# Shaping a minibinder against a GSKIP domain-containing protein

A phenylalanine in a loop, next to a stretch of β-sheet, marks the binding site on this target, a GSKIP domain-containing protein from Desulfosporosinus. The binder is a 69-residue minibinder. All structures and binding outcomes here come from computational prediction, and none has been measured.

Target sequence: MNLDILKDLPMFTNPQLEWIEQNLASEFCKKIYDQIVEFDSKLDNDKQVAVRLVNFGQSVTFVVNGLGYSNPSLIRFSGTMPNGSPVELIQHVSQISFLLTSSLRDNPTEPKQEIGFKTE

Starting binder sequence: DEISIEIEIIRLSKDKYQGNVELTLDGRIYLINDIVEAKDKDEALKKVRDFLRKLFKKYGELLDEFFNQ

Predicted starting complex, target first:
Amino acid sequence: MNLDILKDLPMFTNPQLEWIEQNLASEFCKKIYDQIVEFDSKLDNDKQVAVRLVNFGQSVTFVVNGLGYSNPSLIRFSGTMPNGSPVELIQHVSQISFLLTSSLRDNPTEPKQEIGFKTE
Amino acid sequence: DEISIEIEIIRLSKDKYQGNVELTLDGRIYLINDIVEAKDKDEALKKVRDFLRKLFKKYGELLDEFFNQ
């Protein structure tokens, strides 16, 4: 009895808490995605949402075209640098730091590109 | 083509460091921030490199060669 109870206590985890710990990035990604989409929806039609951050003491800005995650704790921002290079920003959920801003669209008469959301 | 890696280690507190990485692989730029618990800067750097190996598993051999320079 005592030995079985002691072994079972560490094994009796709260399934909801365990699920949250293993899915922290996906839950944060959903919230961040909603905010990015809302920000983009308030921009003039000739503008698109971009992310700005400071990296190695320099300001970096890229147009956001997708958001994703790597559980348990990594958020991934996908986008394009001003020179056309593809870029991915990877941040830990506890250290998320970025600024939403806007950039002029090259083709404002075309339909605005939707921001992708990767649930993987 | 070529791999490019820059790593900056910043002490946040006694046993905590932030690793900032700019890495270019196959023409894609990766900007990565990681926080590690470490006793000093050398241990923090090792943990950040280990994290990069996990994140970019199929480039593990290439990363090892780069880090041994």

At the start, Ile29, Leu31 and Asn33 in the binder's third strand form backbone hydrogen bonds with target Pro86, Glu88 and Ile90, while its first strand lies against that phenylalanine, Phe56. Each step mutates the current lead, the best binder so far.

## The Phe56 loop and the paired strands

If Glu6Lys, Tyr17Trp and Asn20Glu were made, would binding suffer? Yes, predicted binding suffers badly. In the starting binder, Glu6 rests against target Phe56, Asn20 grazes target Asn55 and Phe56, and Tyr17 makes no lasting contact. The mutant cannot be placed reliably on the target, so the charge changes and the larger ring have no new contacts to judge them by.

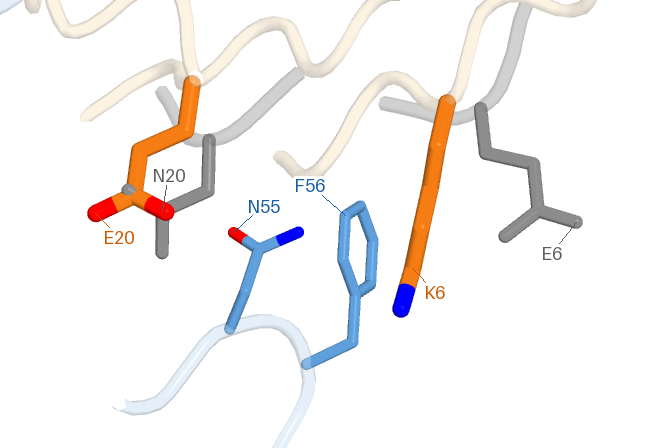
Glu6Lys and Asn20Glu are overlaid on the earlier pose near target Asn55 and Phe56, with old side chains gray, new ones orange and target residues blue. Dashes in these pictures mark polar contacts in a single prediction; only those that persist from model to model count as bonds in the text.

How do Glu8Ala, Asn20Glu and Ile29Leu look for binding? Poor: modelled binding deteriorates sharply. Binder Glu8 originally touches target Phe56, and binder Ile29 lies against target Val87. Alanine shortens the former and leucine moves the branch point of the latter, but without a dependable complex the cause remains open.

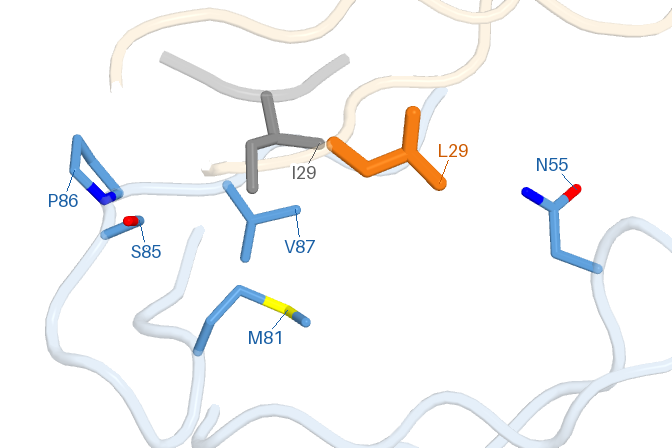
Ile29Leu is superimposed on the earlier pose beside target Met81, Pro86 and Val87.

How is the thermodynamic favourability of binding affected by Ile29Leu and Ile35Pro? It is predicted to fall steeply, leaving no clear binding arrangement. Both mutations lie in the binder's pairing strand, where Ile29 meets target Val87 and Ile35 meets target Gln95. Isoleucine favours strands, so replacing both may unsettle this one in the starting design.

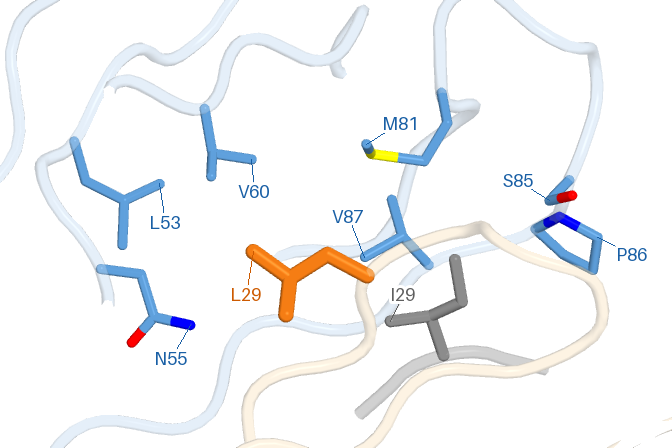
Ile29Leu is laid onto the earlier pose near target Val60, Met81 and Val87.

Do Glu8Phe and Ile32Trp make this binder stickier? No, it is expected to be far less sticky. Binder Glu8 and Ile32 start against target Phe56 and Ile90, respectively. Large rings might crowd those spots, although the mutant's placement is too uncertain to show it.

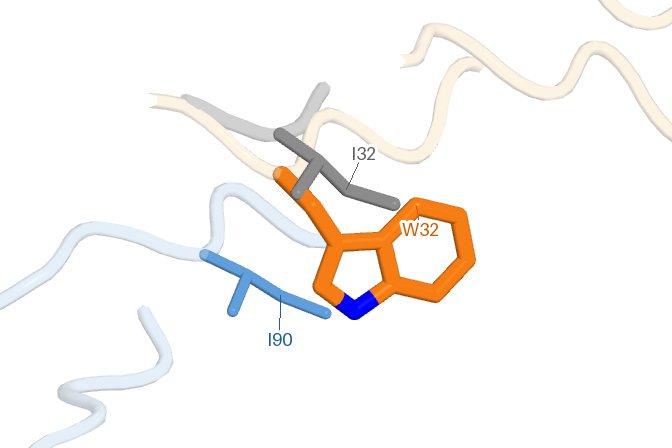
Ile32Trp is overlaid on the earlier pose next to target Ile90.

How do Ile7Val, Arg28Pro and Tyr30Arg alter the interaction? The computed interaction is greatly diminished, with no settled geometry. Beforehand, binder Ile7 brushes target Phe56, while binder Arg28 and Tyr30 lean on target Pro86 and Glu88. Proline may distort the start of the pairing strand, but its effect is not isolated.

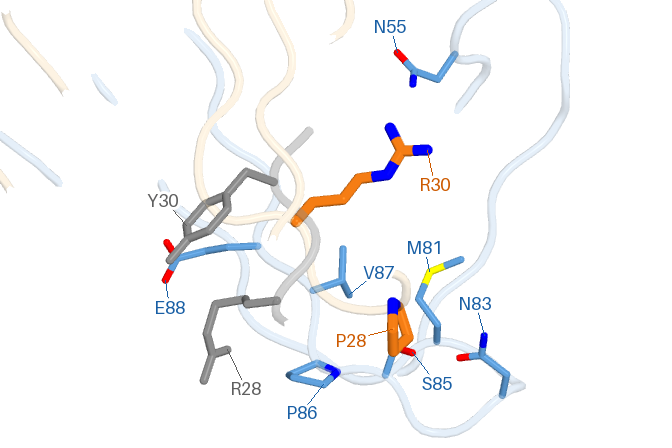
Tyr30Arg and Arg28Pro are superimposed on the earlier pose along target Pro86, Val87 and Glu88.

Are Glu6Trp and Glu8Trp gain-of-affinity mutations? No, together they sharply reduce predicted affinity. Both binder glutamates originally contact target Phe56. Tryptophan can stack with phenylalanine, yet no credible complex emerges, perhaps because such bulky neighbours fit poorly on the same face of a strand.

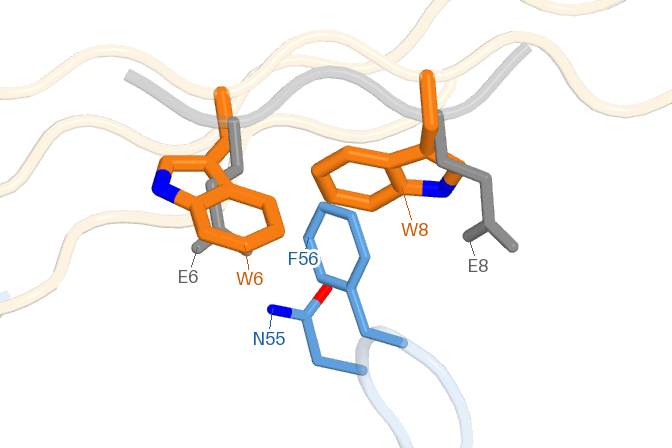
Glu8Trp and Glu6Trp are laid onto the earlier pose by target Asn55 and Phe56.

If Arg28Glu and Asn33Gln were made, would binding suffer? Yes, modelled binding suffers severely. In the current lead, Arg28 touches target Pro86, and Asn33 hydrogen-bonds to target Gln91 while pairing with the backbone of target Ile90. The reversed charge or the longer amide could be responsible, but the mutant offers no trustworthy pose to inspect.

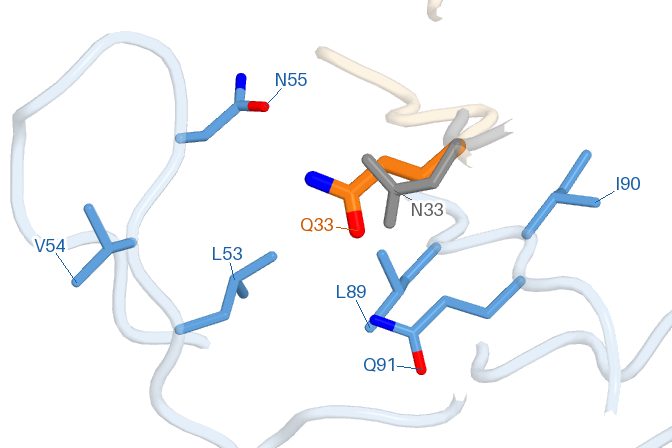
Asn33Gln is overlaid on the earlier pose among target Asn55, Ile90 and Gln91.

How do Glu8Pro, Glu22Arg and Arg28Asn look for binding? Very poor: predicted binding drops a long way, and the binder's position becomes uncertain. Originally binder Glu8 contacts target Phe56, binder Glu22 skims it, and binder Arg28 meets target Pro86. Proline lacks a backbone amide hydrogen and may weaken the binder's own sheet, though the other mutations could also matter.

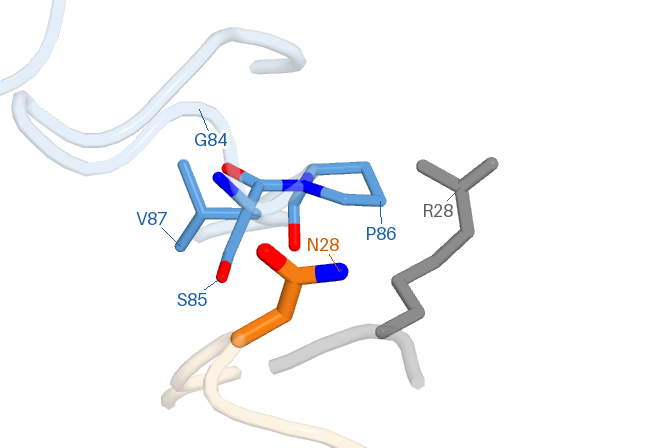
Arg28Asn is superimposed on the earlier pose near target Ser85, Pro86 and Val87.

How is the favourability of binding affected by Glu6Leu and Ile32Phe? It goes far down in the prediction. The binder's old side chains touch target Phe56 and Ile90, and the new ones yield no reliable arrangement. Matching hydrophobic residues to hydrophobic partners appears insufficient here. The starting design remains the current lead.

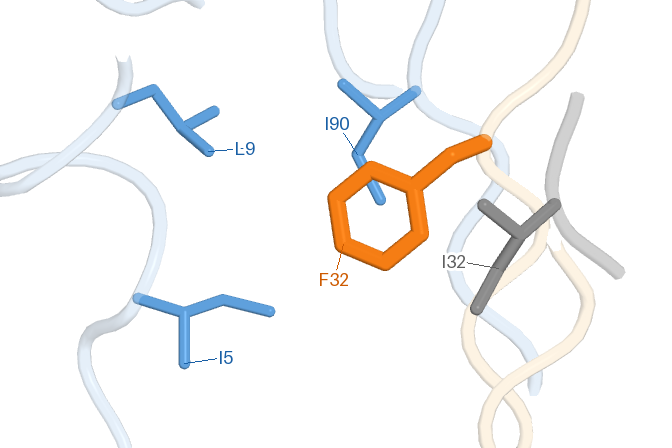
Ile32Phe is shown with target Ile5, Leu9 and Ile90.

## Between Phe56 and Gln95 on the target

Do Asn20Glu and Asp34Leu make the binder stickier? Yes, it is predicted to be stickier, and both are carried forward. Where binder Asn20 only grazed the loop, the longer Glu20 lies against target Phe56 and hydrogen-bonds to its backbone. Binder Asp34 had no stable contact, and Leu34 just reaches target Gln95. Meanwhile, binder Asn33 loses its bond to target Gln91. Asn20Glu also appeared in two unsuccessful steps, so its companions evidently matter.

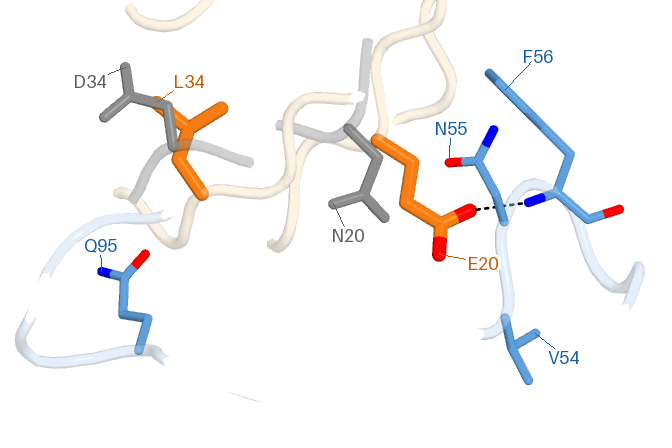
Asn20Glu and Asp34Leu are shown with target Asn55, Phe56 and Gln95.

How do Gln18Arg and Ile35Pro alter the interaction? The modelled interaction is enhanced, and both join the current lead. Binder Arg18 reaches target Gln95 with a hydrogen bond that the shorter glutamine did not make. Binder Pro35 gives up isoleucine's backbone bond to Gln95 but nestles against it and target His92. Binder Asn33 regains target Gln91 and pairs with the backbone of His92, extending the strand pairing. Proline is thus acceptable here, despite its earlier showing alongside Ile29Leu.

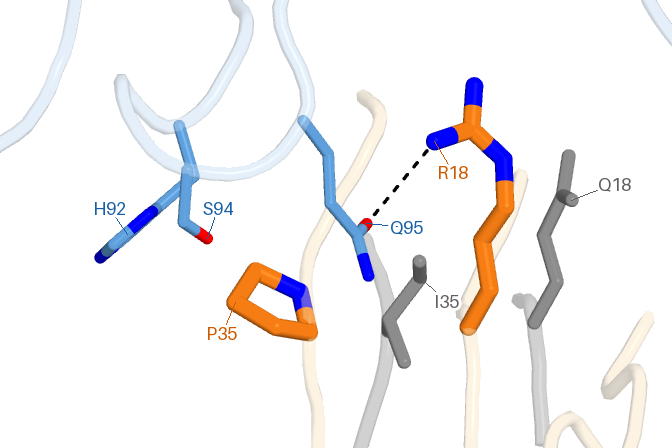
Ile35Pro and Gln18Arg appear beside target His92, Ser94 and Gln95.

Do Glu8Ala, Ile29Leu and Lys41Glu bring a gain in affinity? No, predicted affinity is about unchanged, and the current lead stays. Binder Ala8 still touches target Phe56. Binder Leu29 keeps the backbone pairing and target Val87 while trading target Ser85 for Met81, and binder position 41 has no steady contact either way. This variant contains every mutation from the second and third steps, suggesting that the interface has become more tolerant.

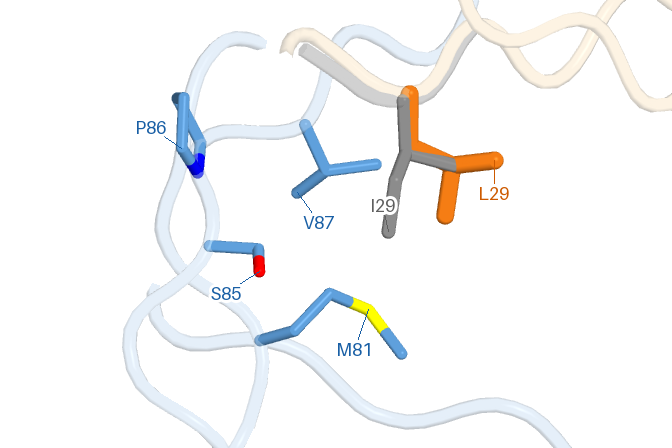
Ile29Leu is shown with target Met81, Ser85, Pro86 and Val87.

## The shared sheet and the binder's helix

If Leu31Met and Leu55Trp were made, would binding suffer? No, it is expected to hold roughly steady, and neither is kept. Binder Met31 preserves the backbone pairing but shifts from target Val87 and Leu89 to Asn55, Val60 and Phe62. On the binder's helix, Leu55 scarcely reaches target Ile90, whereas Trp55 covers target Ser70, Leu74, Arg76 and Ile90. Binder Arg28 also gains a salt bridge with target Glu88. The added contact brings no clear benefit.

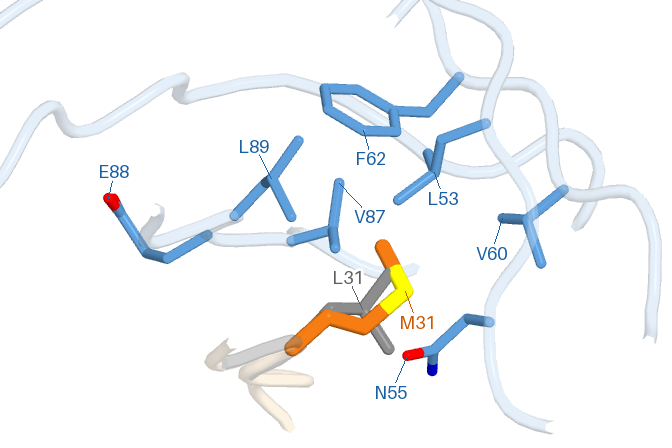
Leu31Met is shown among target Asn55, Val60, Phe62, Val87 and Leu89.

How do Arg18Tyr and Asn33Leu look for binding? Poor: computed binding deteriorates, and both are dropped. Binder Tyr18 touches target Gln95 without arginine's hydrogen bond. Binder Leu33 contacts target Asn55, Leu89 and Gln91 and still pairs with Ile90, but loses the bonds to Gln91 and His92. Binder Glu6 and Glu8 also leave target Phe56, although binder Glu20 gains a bond to target Asn55. Packing seems a poor substitute for the lost polar contacts.

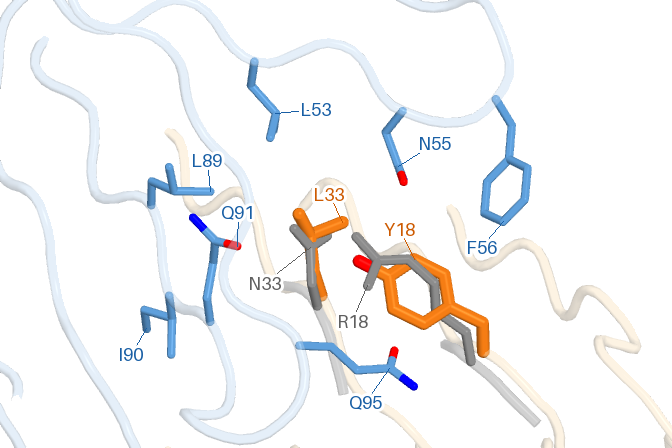
Asn33Leu and Arg18Tyr appear with target Asn55, Leu89, Gln91 and Gln95.

How is the favourability of binding affected by Arg18Gln, Glu22Pro and Ile29Glu? It is predicted to plunge, so the current lead stands. Binder Gln18 merely touches target Gln95, and binder Asn33 loses its bond to target Gln91. Binder positions 6, 8 and 22 all release target Phe56, though binder Glu20 gains contact with it and target Asn55. Binder Glu29 keeps the pairing but sets a charge against nonpolar target Val87. That mismatch and a proline in the second strand may both contribute.

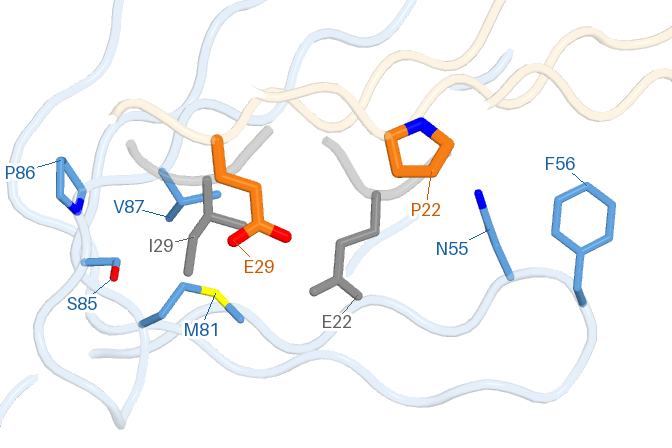
Ile29Glu and Glu22Pro are shown with target Phe56, Met81, Pro86 and Val87.

Do Glu22Gln, Leu45Val and Leu55Glu make the binder stickier? Yes, the modelled binder is stickier, and all three are carried forward. Binder Gln22 maintains the contact with target Phe56, and binder position 45 still makes no lasting contact. Binder Glu55 replaces a glancing touch on target Ile90 with a salt bridge to target Arg76. Charge pairing is a plausible source of the gain, though this step does not isolate it.

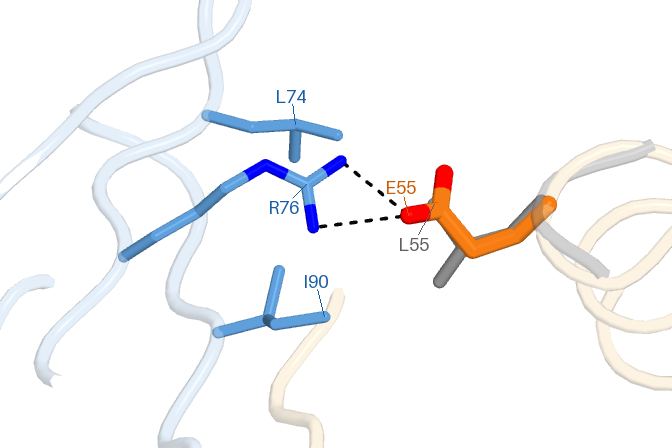
Leu55Glu appears beside target Leu74, Arg76 and Ile90.

How do Glu8Ala, Tyr17Phe and Pro35Ala alter the interaction? The predicted interaction is enhanced, and all three enter the current lead. Binder Ala8 stays against target Phe56, Phe17 loses tyrosine's faint touch on target Gln95, and Ala35 keeps target His92 while leaving Gln95. Binder Arg18 adds a bond to the backbone of Gln95, and binder Glu20 settles against Phe56 again. Removing proline may let the strands adjust, but the individual contributions are unknown.

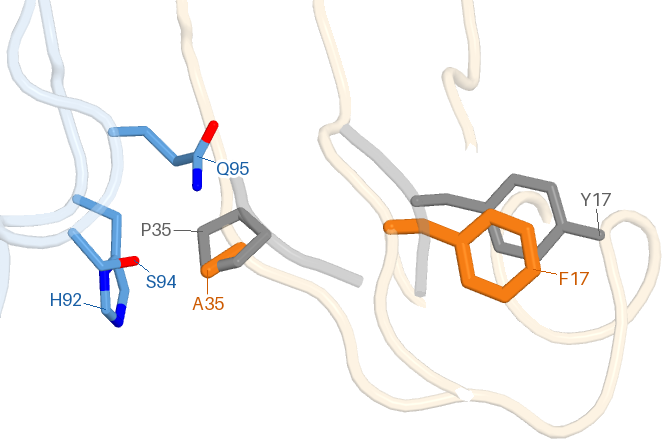
Pro35Ala and Tyr17Phe are shown with target His92, Ser94 and Gln95.

Are Arg18Tyr, Leu31Phe and Glu55Tyr gain-of-affinity mutations? No, they greatly reduce expected affinity and are discarded. Binder Tyr18 touches target Gln95 but loses the hydrogen bonds, and binder Tyr55 exchanges the salt bridge to target Arg76 for contact with target Leu74 and Ile90. Binder Phe31 keeps leucine's partners and adds target Asn55, while binder Arg28 picks up target Glu88. The extra packing probably cannot repay the polar losses.

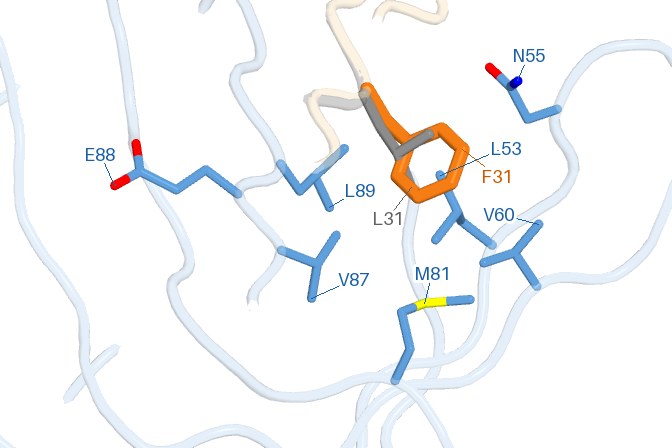
Leu31Phe is shown among target Asn55, Val60, Val87 and Leu89.

## The whole interface

The best design comes from the seventeenth step and is predicted to bind far better than the start, with a confidently modelled interface. It carries Glu8Ala, Tyr17Phe, Gln18Arg, Asn20Glu, Glu22Gln, Asp34Leu, Ile35Ala, Leu45Val and Leu55Glu.

Final binder sequence: DEISIEIAIIRLSKDKFRGEVQLTLDGRIYLINLAVEAKDKDEAVKKVRDFLRKEFKKYGELLDEFFNQ

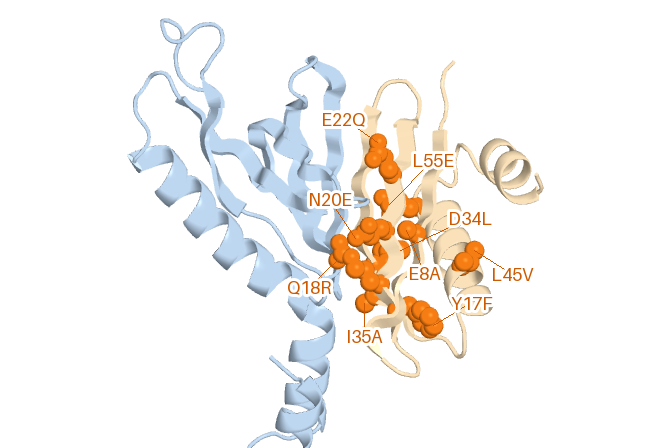
The whole final complex shows the target in pale blue and the binder in pale orange, with side chains that differ from the start as orange spheres.

The predictions favour a binder strand that pairs with the target backbone at Pro86, Glu88, Ile90 and His92. Aliphatic side chains at binder positions 29, 31 and 32 suit the nonpolar target residues Val60, Val87, Leu89 and Ile90, while a short amide at binder position 33 bonds to target Asn55 and Gln91.

Around that strand, they favour specific polar partners: binder Arg18 for target Gln95, binder Glu20 for the backbone of target Phe56, and binder Glu55 for target Arg76. Binder Glu6, Ala8 and Gln22 meet Phe56 without needing rings of their own. Binder Arg28, Tyr30, Ala35 and Phe51 rest against target Pro86, Glu88, His92 and Leu74, respectively.

The predictions disfavour combinations with large aromatics at binder positions 6, 8 or 32, proline at 8, 22 or 28, a charge at 29, or plain packing in place of the hydrogen bonds at 18 and 33. Every step changes several residues, so each preference is an inference that may depend on the surrounding sequence.